The target was a DNA-binding phage protein from Pseudomonadota, possibly a single domain of it. Its binding site combined a strand near the C-terminus with a neighbouring helical surface, and the binder was a nanobody.

Target sequence: MTERVDQFLAVDLETGKAVLRNYINATIGFERLAEETGSLSKSLIRMLSPMGHPTASTLFSVLSTAQKAAGVHLAVAASR

Starting nanobody: QVQLVESGGGLVQAGGSLRLACIASGRTFSINVVAWFRQAPGKEREFVAAILWRLPIAYYGESVKGRFTISRDNAKNTVYLQMNRLKPEDTAVYFCAANVRGLRGIINPPNYDFWGQGTQVTVSS

Structure prediction before any mutation:
Amino acid sequence: MTERVDQFLAVDLETGKAVLRNYINATIGFERLAEETGSLSKSLIRMLSPMGHPTASTLFSVLSTAQKAAGVHLAVAASR
Amino acid sequence: QVQLVESGGGLVQAGGSLRLACIASGRTFSINVVAWFRQAPGKEREFVAAILWRLPIAYYGESVKGRFTISRDNAKNTVYLQMNRLKPEDTAVYFCAANVRGLRGIINPPNYDFWGQGTQVTVSS
């Protein structure tokens, strides 16, 4: 489950950033995530913006932290 | 513009399974996300699961992760909730809800614009 989401996010960096940005906005928000990571919310927003170039490892770490804090699990879904 | 109709609720013994369906009609092109919420007597509505209308991305609440699976069939405008290994604490009215305004706060009922009537799920021990 987690590995499939990681692979999905890594295939296309712009898609991965957008999905993670949407997840954060949909759940805990950037201010709460910044508190949980010891970061500034502006830094997290910039990282996930079109100007940002996070590594895949960084994206996965942020996602893992956000999921633990929010109690909402992101997964790849079946669709037709 | 969007109408949602739930089905599939019922009585089941603990450890059993049920599959809920949510059929959407109307301006379904405007949907961003469909979610299931549940409400037990005397409690607030609890987020269960959500699925994006156009991406293969799902969200699950902690209490249902690994037991429930949300999916959709876009040809039928239908979202399903497969509920396995049901427990008495899963007893609730299950509501389908749709958001058309933007993907924010998917766990918060006020962010959903359209709601179904609900379907009762009762899990006996």

All structures and outcomes were computed, and none was measured by experiment. Numbering runs sequentially along each chain, not by an antibody scheme, and residues belong to the binder unless marked as the target's.

In the starting model, CDR2 and the adjoining framework ran alongside the target strand. Pro56, Ala58, Tyr60 and Glu62 made backbone hydrogen bonds to target Ala77, Ala75, His73 and Gly71, respectively, while CDR3 met the helix around target Ala26. Each design was made from the best one so far, the incumbent, and compared with it.

## Design 1: Y59I/L103Y/I106L/I107S

Tyr59 rested against target Tyr23, Val72 and Leu74, and Leu103 against target Asn22. Ile106 hydrogen-bonded to target Ala26, and Ile107 grazed target Ala26 and Val72. Predicted binding was greatly reduced. No reliable complex emerged, so lost hydrophobic packing was only a possible cause, and no single substitution could be blamed.

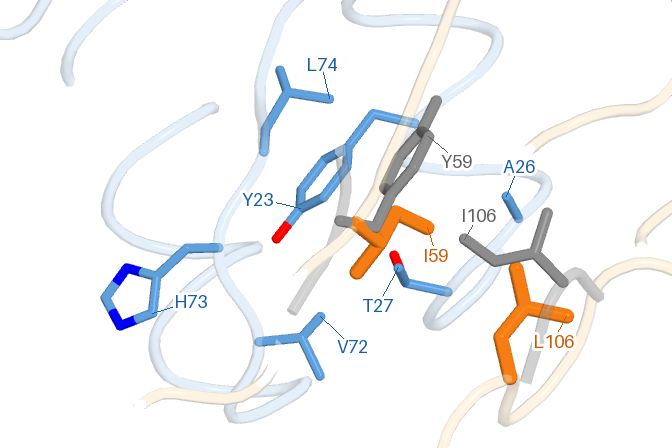
Y59I and I106L, with old side chains in gray and new in orange, near target Tyr23, Ala26, Val72 and Leu74 in blue. In every panel, a dashed line is a polar contact in that particular model; a bond that most other predictions lack is treated as absent in the text.

## Design 2: A58W

Ala58 paired its backbone with target Ala75. Tryptophan here was predicted to be damaging. The nanobody could not be placed with confidence; perhaps the bulky indole was hard to accommodate beside the paired strands.

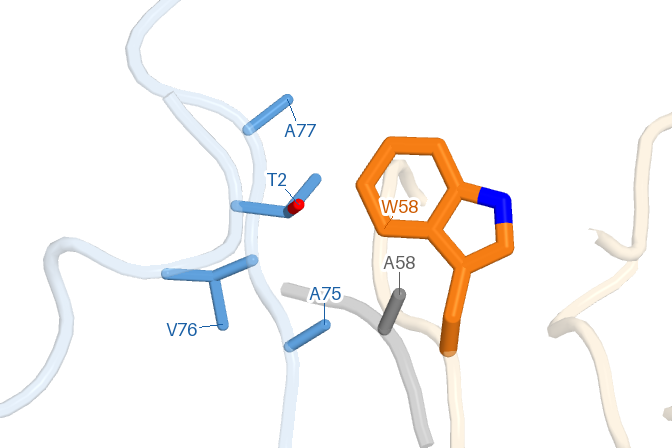
A58W beside target Ala75, Val76 and Ala77.

## Design 3: I51M/P56E

Both CDR2 residues met target Ala77, Ile51 by packing and Pro56 through its backbone. Predicted affinity fell, and the binding geometry became uncertain. Losing proline's rigidity may have loosened the loop, although the methionine could also have been responsible.

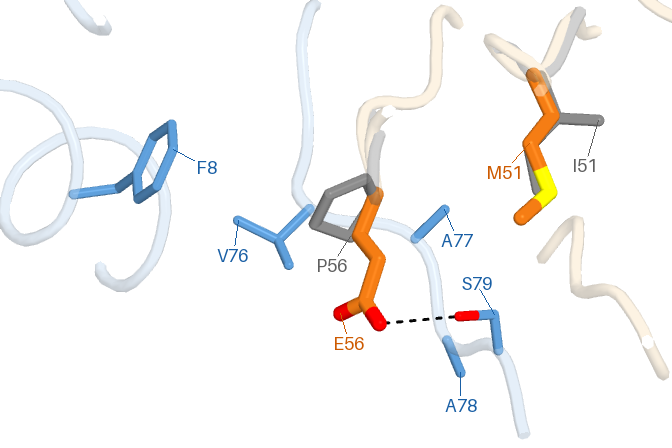
P56E and I51M near target Phe8, Ala77 and Ser79.

## Design 4: I107L

Ile107 in CDR3 made only glancing contact with target Ala26 and Val72. Leucine was predicted to be tolerated, without gain, and was not kept. It settled against target Val72 while Leu103 lost its contact with target Asn22, plausibly an even trade.

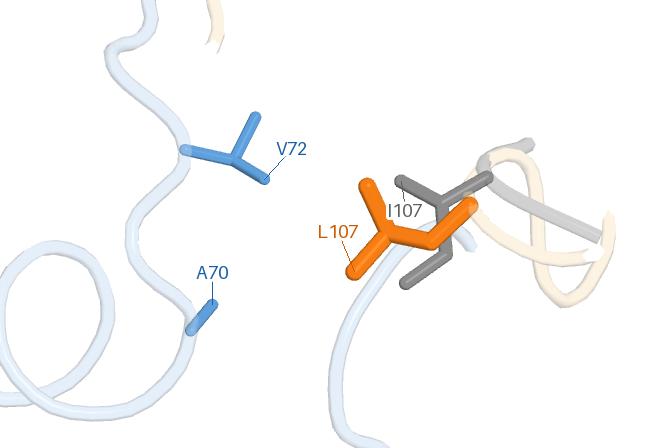
I107L beside target Ala70 and Val72.

## Design 5: L103Q/R104H

Leu103 lay against target Asn22, and Arg104 skimmed target Asn25 and Ala26. Predicted binding was unchanged, so the incumbent stayed. Both new residues touched the helix only lightly, and Ile106 gained contact with target Thr27. Neither original side chain appeared essential.

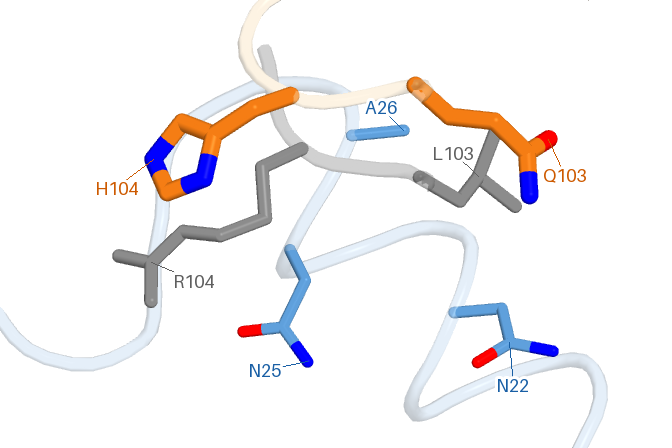
L103Q and R104H near target Asn22, Asn25 and Ala26.

## Design 6: P56V/Y59W

Pro56 hydrogen-bonded to target Ala77, and Tyr59 sat among target Tyr23, Val72 and Leu74. The pair of substitutions was expected to hurt badly, and gave no dependable model of the complex. Tryptophan may have been too large for the space between helix and strand, but its effect was not separated from the loss of proline.

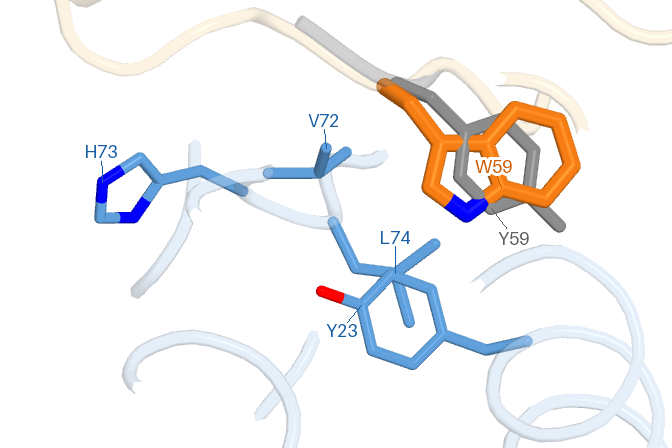
Y59W among target Tyr23, Val72 and Leu74.

## Design 7: L55E/I57F/V100T/R104M

Ile57 contacted target Phe8 and Leu74, and Arg104 brushed target Asn25 and Ala26. Leu55 and Val100 had no lasting contact. Predicted binding was improved, and this design became the incumbent.

Phe57 kept both contacts and also reached target Val19, while the other three positions engaged the target no more than before. An aromatic ring covering more of this hydrophobic patch was the likeliest explanation, though it was not tested alone.

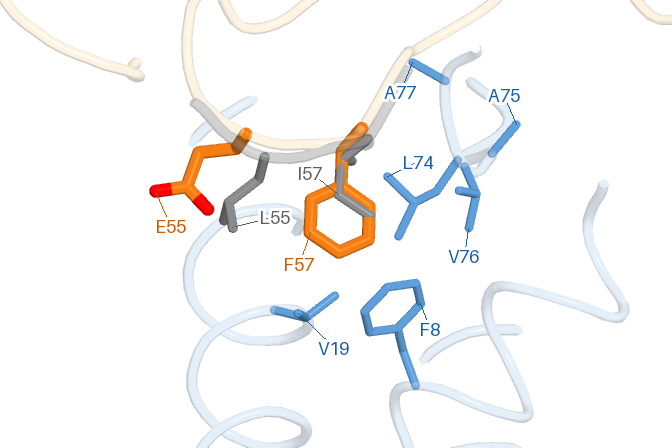
I57F and L55E with target Phe8, Val19 and Leu74.

## Design 8: I51A/F57Q/Y59L/L103T

Ile51 touched target Ala77, and Leu103 target Asn22 and Ala26. Phe57 and Tyr59 together covered target Phe8, Val19, Tyr23, Val72 and Leu74. This design severely underperformed in silico, with no trustworthy placement. Removing both rings probably stripped away much of the nonpolar packing.

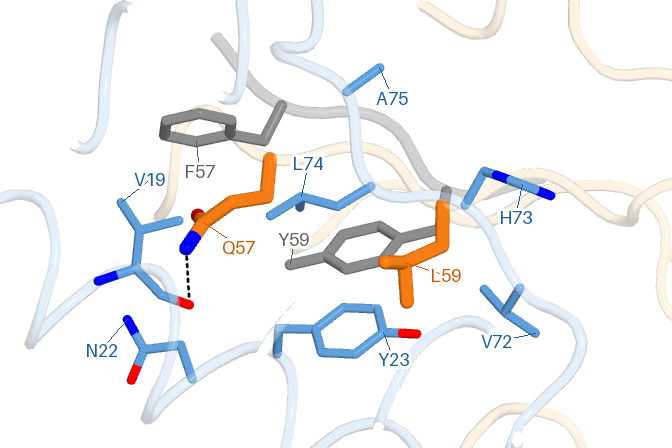
F57Q and Y59L near target Val19, Tyr23, Val72 and Leu74.

## Design 9: G102D

Gly102 in CDR3 had no persistent contact with the target. Predicted affinity rose, and the substitution was carried forward.

Asp102 made no steady contact either, so direct interactions did not explain the gain. Elsewhere, Tyr59 picked up target Ala26 as Leu103 lost its packing there, and Ile107 reached target Thr27. Replacing a flexible glycine may have favored a better-fitting loop shape.

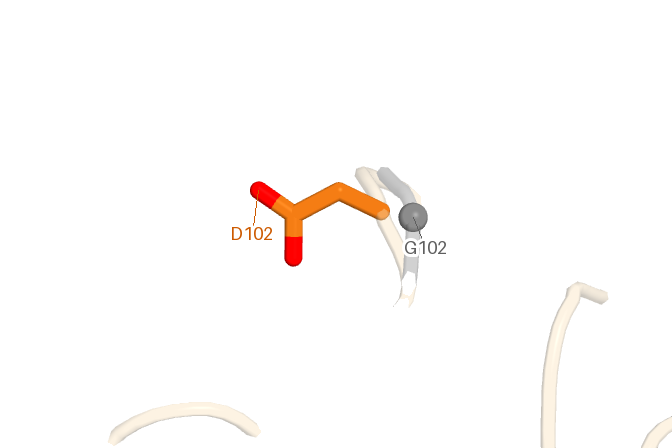
G102D, with no target residue close enough to be drawn.

## Design 10: P56Y/A58I/L103V/G105M

Pro56 and Ala58 made their backbone bonds and leaned on target Phe8 and Ala77, respectively. Leu103 grazed target Ala26, and Gly105 bonded to the backbone of target Asn25 and Ala26. The combination was predicted to be highly damaging.

Ile58 added packing against target Ala75, and Met105 against target Thr27 and Ile28. However, position 56 lost target Phe8, position 105 its bond to target Asn25, Ile51 target Ala77, and Ile107 target Thr27. The added bulk may have displaced more useful interactions.

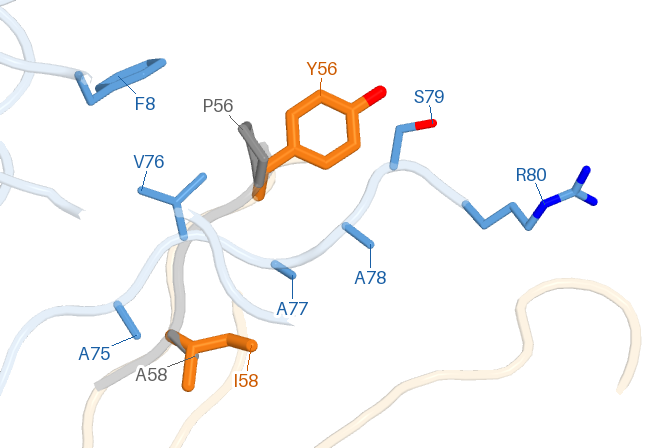
A58I and P56Y near target Phe8, Ala75 and Ala77.

## Design 11: N32D/F57I/T100V/M104G

Phe57 covered target Phe8, Val19 and Leu74, and Met104 now rested on target Asn25. Asn32 in CDR1 and Thr100 lacked steady contacts. Predicted affinity fell steeply.

Ile57 missed target Leu74, and Gly104 scarcely reached target Asn25. Ala58 and Tyr59 lost some packing, and Gly105 its bond to target Asn25. This was consistent with a need for the larger side chains at 57 and 104, without isolating either.

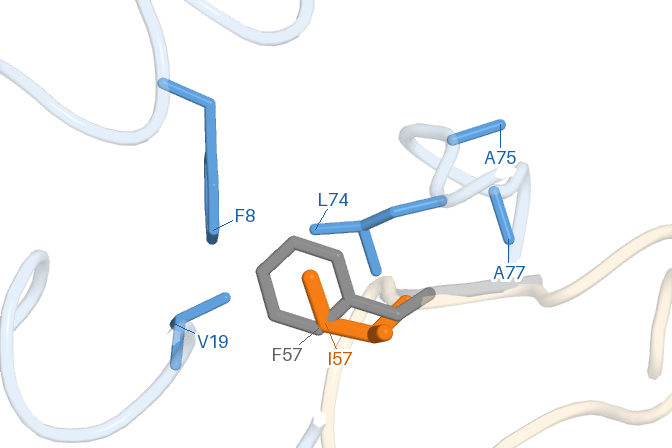
F57I beside target Phe8, Val19 and Leu74.

## Design 12: L52P/G105Y

Leu52 had no stable target contact, and Gly105 held target Asn25 and Ala26 through backbone bonds alone. This design outperformed the incumbent in silico and replaced it.

Tyr105 preserved both bonds and added packing against target Ile28 and Gly29, at the end of the helix. That extra coverage probably helped, although Pro52, without steady contact of its own, could have stiffened CDR2.

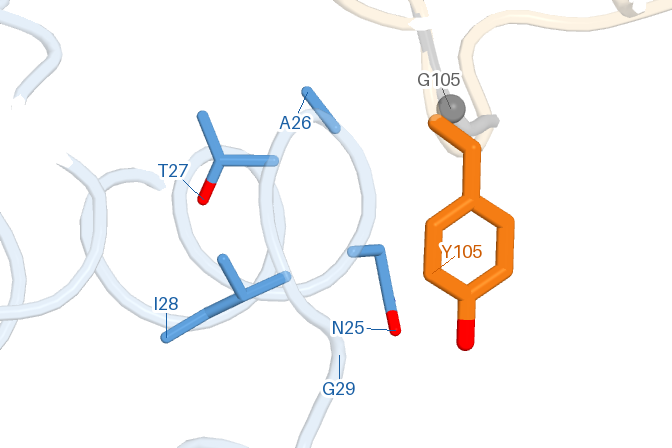
G105Y near target Asn25, Ala26, Ile28 and Gly29.

## Design 13: I51H

Ile51 by now only brushed target Ala77. Histidine left predicted binding unchanged and was not adopted. It sat more closely against target Ala77, while Tyr60 lost its packing with target His73, suggesting small effects that offset each other.

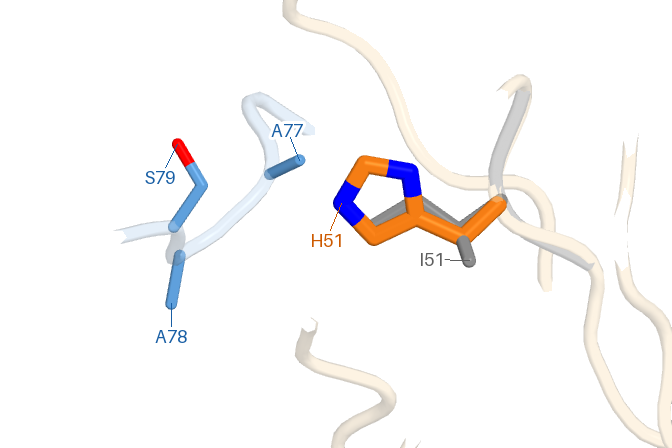
I51H beside target Ala77, Ala78 and Ser79.

## Design 14: F57T/M104N/Y105G/I107S

Phe57 spanned target Phe8, Val19, Leu74 and Val76. Met104 touched target Asn25, Tyr105 target Ile28 and Gly29, and Ile107 target Thr27 and Val72. Predicted binding was sharply reduced.

Thr57 retained only target Leu74, Gly105 kept only its bond to target Ala26, and Asn104 and Ser107 made faint contacts. Glu62 gained a hydrogen bond to target His73, but this apparently could not replace the packing that the smaller residues gave up.

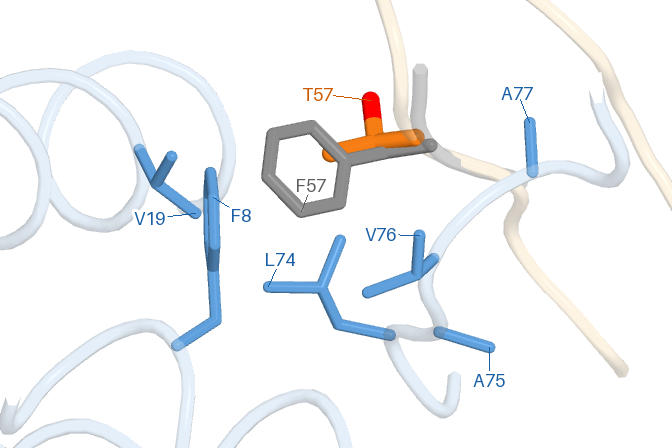
F57T with target Phe8, Val19, Leu74 and Val76.

## Design 15: A58I/I107F

Ala58 bonded to target Ala75 and touched target Ala77, while Ile107 bridged target Thr27 and Val72. Enlarging both was expected to hurt considerably.

Ile58 added packing with target Ala75, Phe107 reached target Ile28, and Tyr105 gained target Thr27 as Tyr59 lost it. These contacts did not readily explain the drop. Crowding was possible, since every enlargement at 58 had come in a design that underperformed in silico.

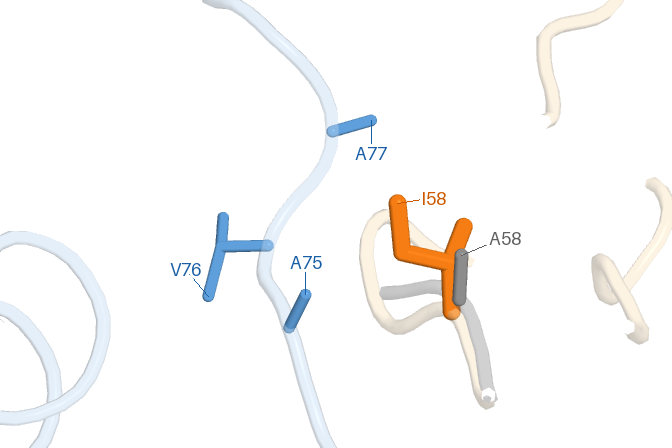
A58I beside target Ala75, Val76 and Ala77.

## Design 16: F57V/Y59F/Y105S/I106L

Phe57 and Tyr59 covered the hydrophobic surface around target Leu74, while Tyr105 and Ile106 held the helix end around target Ala26. Predicted affinity fell a long way, and no convincing complex was obtained. The loss of rings at 57 and 105 was a plausible cause, and the value of the Tyr59 hydroxyl remained unresolved.

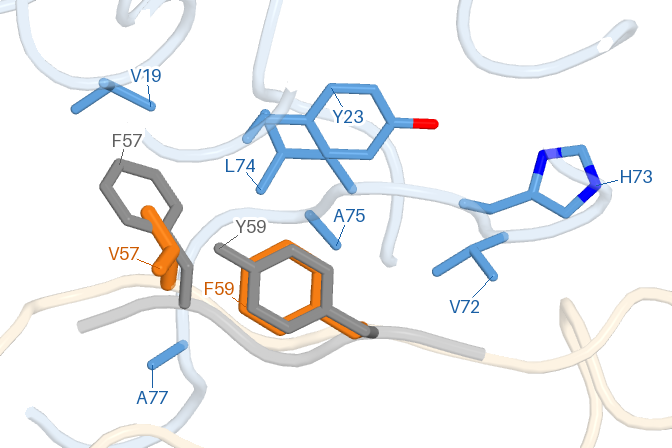
Y59F and F57V near target Val19, Tyr23, Val72 and Leu74.

## Design 17: Y59G

Tyr59 contacted target Tyr23, Ala26 and Thr27 on the helix and target Val72 and Leu74 on the strand. Glycine was predicted to be severely damaging, leaving the nanobody without a reliable position. This lone substitution isolated the importance of Tyr59, whose ring probably tied the two parts of the site together. Glycine may also have loosened the binder's strand.

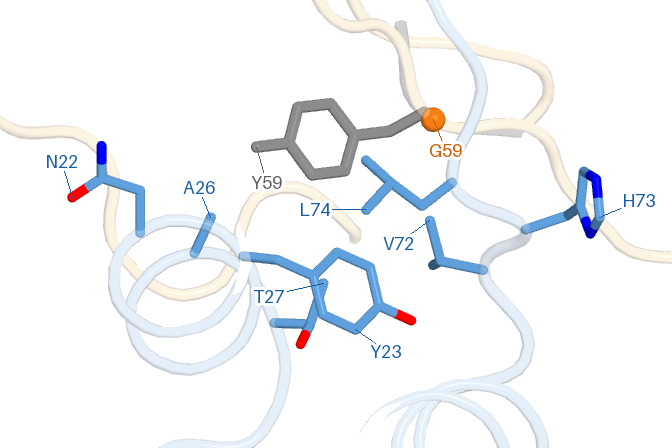
Y59G among target Tyr23, Ala26, Thr27, Val72 and Leu74.

## Design 18: L103Y/Y105G

Leu103 skimmed target Asn25 and Ala26, while Tyr105 bonded to both and covered target Ile28 and Gly29. The design underperformed in silico by a wide margin.

Tyr103 lay against target Ala26, but Gly105 kept only its bond to that residue, and Ile107 lost target Thr27 and Val72. A ring at 103 seemingly could not stand in for one at 105.

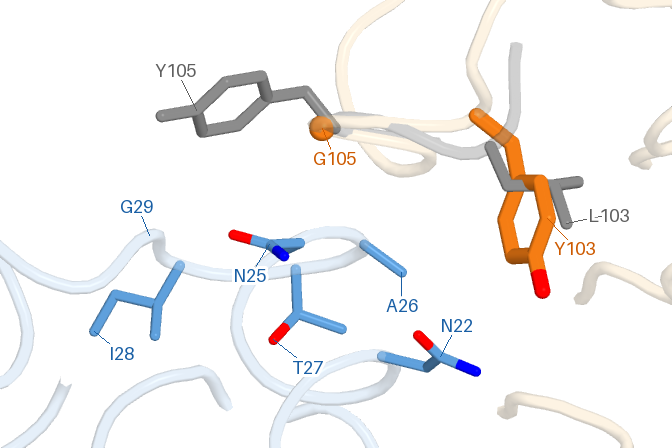
Y105G and L103Y near target Asn25, Ala26, Ile28 and Gly29.

## Design 19: I106Y

Ile106 both touched target Ala26 and bonded to its backbone. With tyrosine, predicted binding was reduced. Both interactions survived, but contact with target Thr27 passed from Ile107 to Tyr105. The larger ring may have shifted the loop without finding any new surface itself.

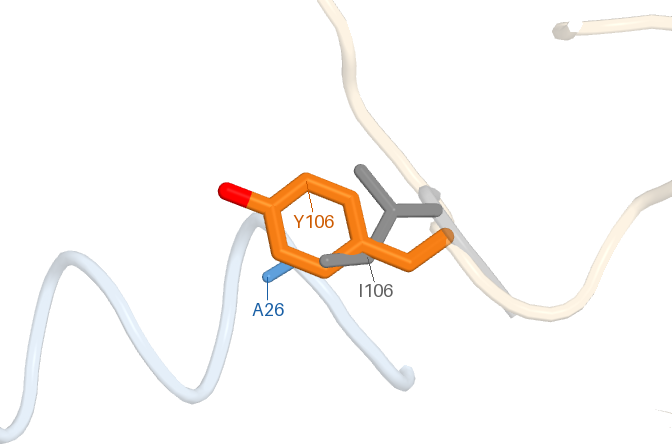
I106Y beside target Ala26.

## What the predictions favored

Design 12 was the best overall, with predicted binding greatly improved over the start. It carried L52P/L55E/I57F/V100T/G102D/R104M/G105Y, and its interface was modelled with confidence.

Final nanobody: QVQLVESGGGLVQAGGSLRLACIASGRTFSINVVAWFRQAPGKEREFVAAIPWREPFAYYGESVKGRFTISRDNAKNTVYLQMNRLKPEDTAVYFCAANTRDLMYIINPPNYDFWGQGTQVTVSS

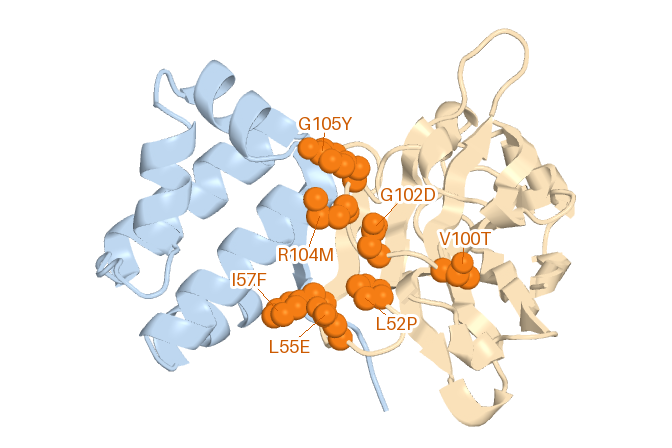
The whole final complex, with the target in pale blue, the binder in pale orange and side chains that differ from the start as orange spheres.

The predictions favored a binder that paired with the target strand through the backbone of positions 56, 58, 60 and 62 and laid aromatic rings on the adjacent hydrophobic surface. Tyr59, between helix and strand, had the most direct support. Phenylalanine at 57, against target Phe8, Val19, Leu74 and Val76, was supported only in combination with other substitutions.

At the helix end, they favored backbone bonds from positions 105 and 106, with tyrosine at 105 over target Ile28 and Gly29 and methionine at 104 against target Asn25, though neither was tested alone. Isoleucine suited 106, and a medium aliphatic side chain suited 107. Aspartate was preferred to glycine at 102 despite making no steady contact, while 51 and 103 allowed some variation.

The changes to avoid, on these predictions, were small or non-aromatic polar replacements for the rings at 57, 59 and 105, and extra bulk at 58 or 106. Replacing Pro56, or enlarging 59 or 107, occurred only in combinations expected to hurt. Added contacts were not enough: the favored designs extended the packing while keeping the backbone pairing and the aromatic core in place.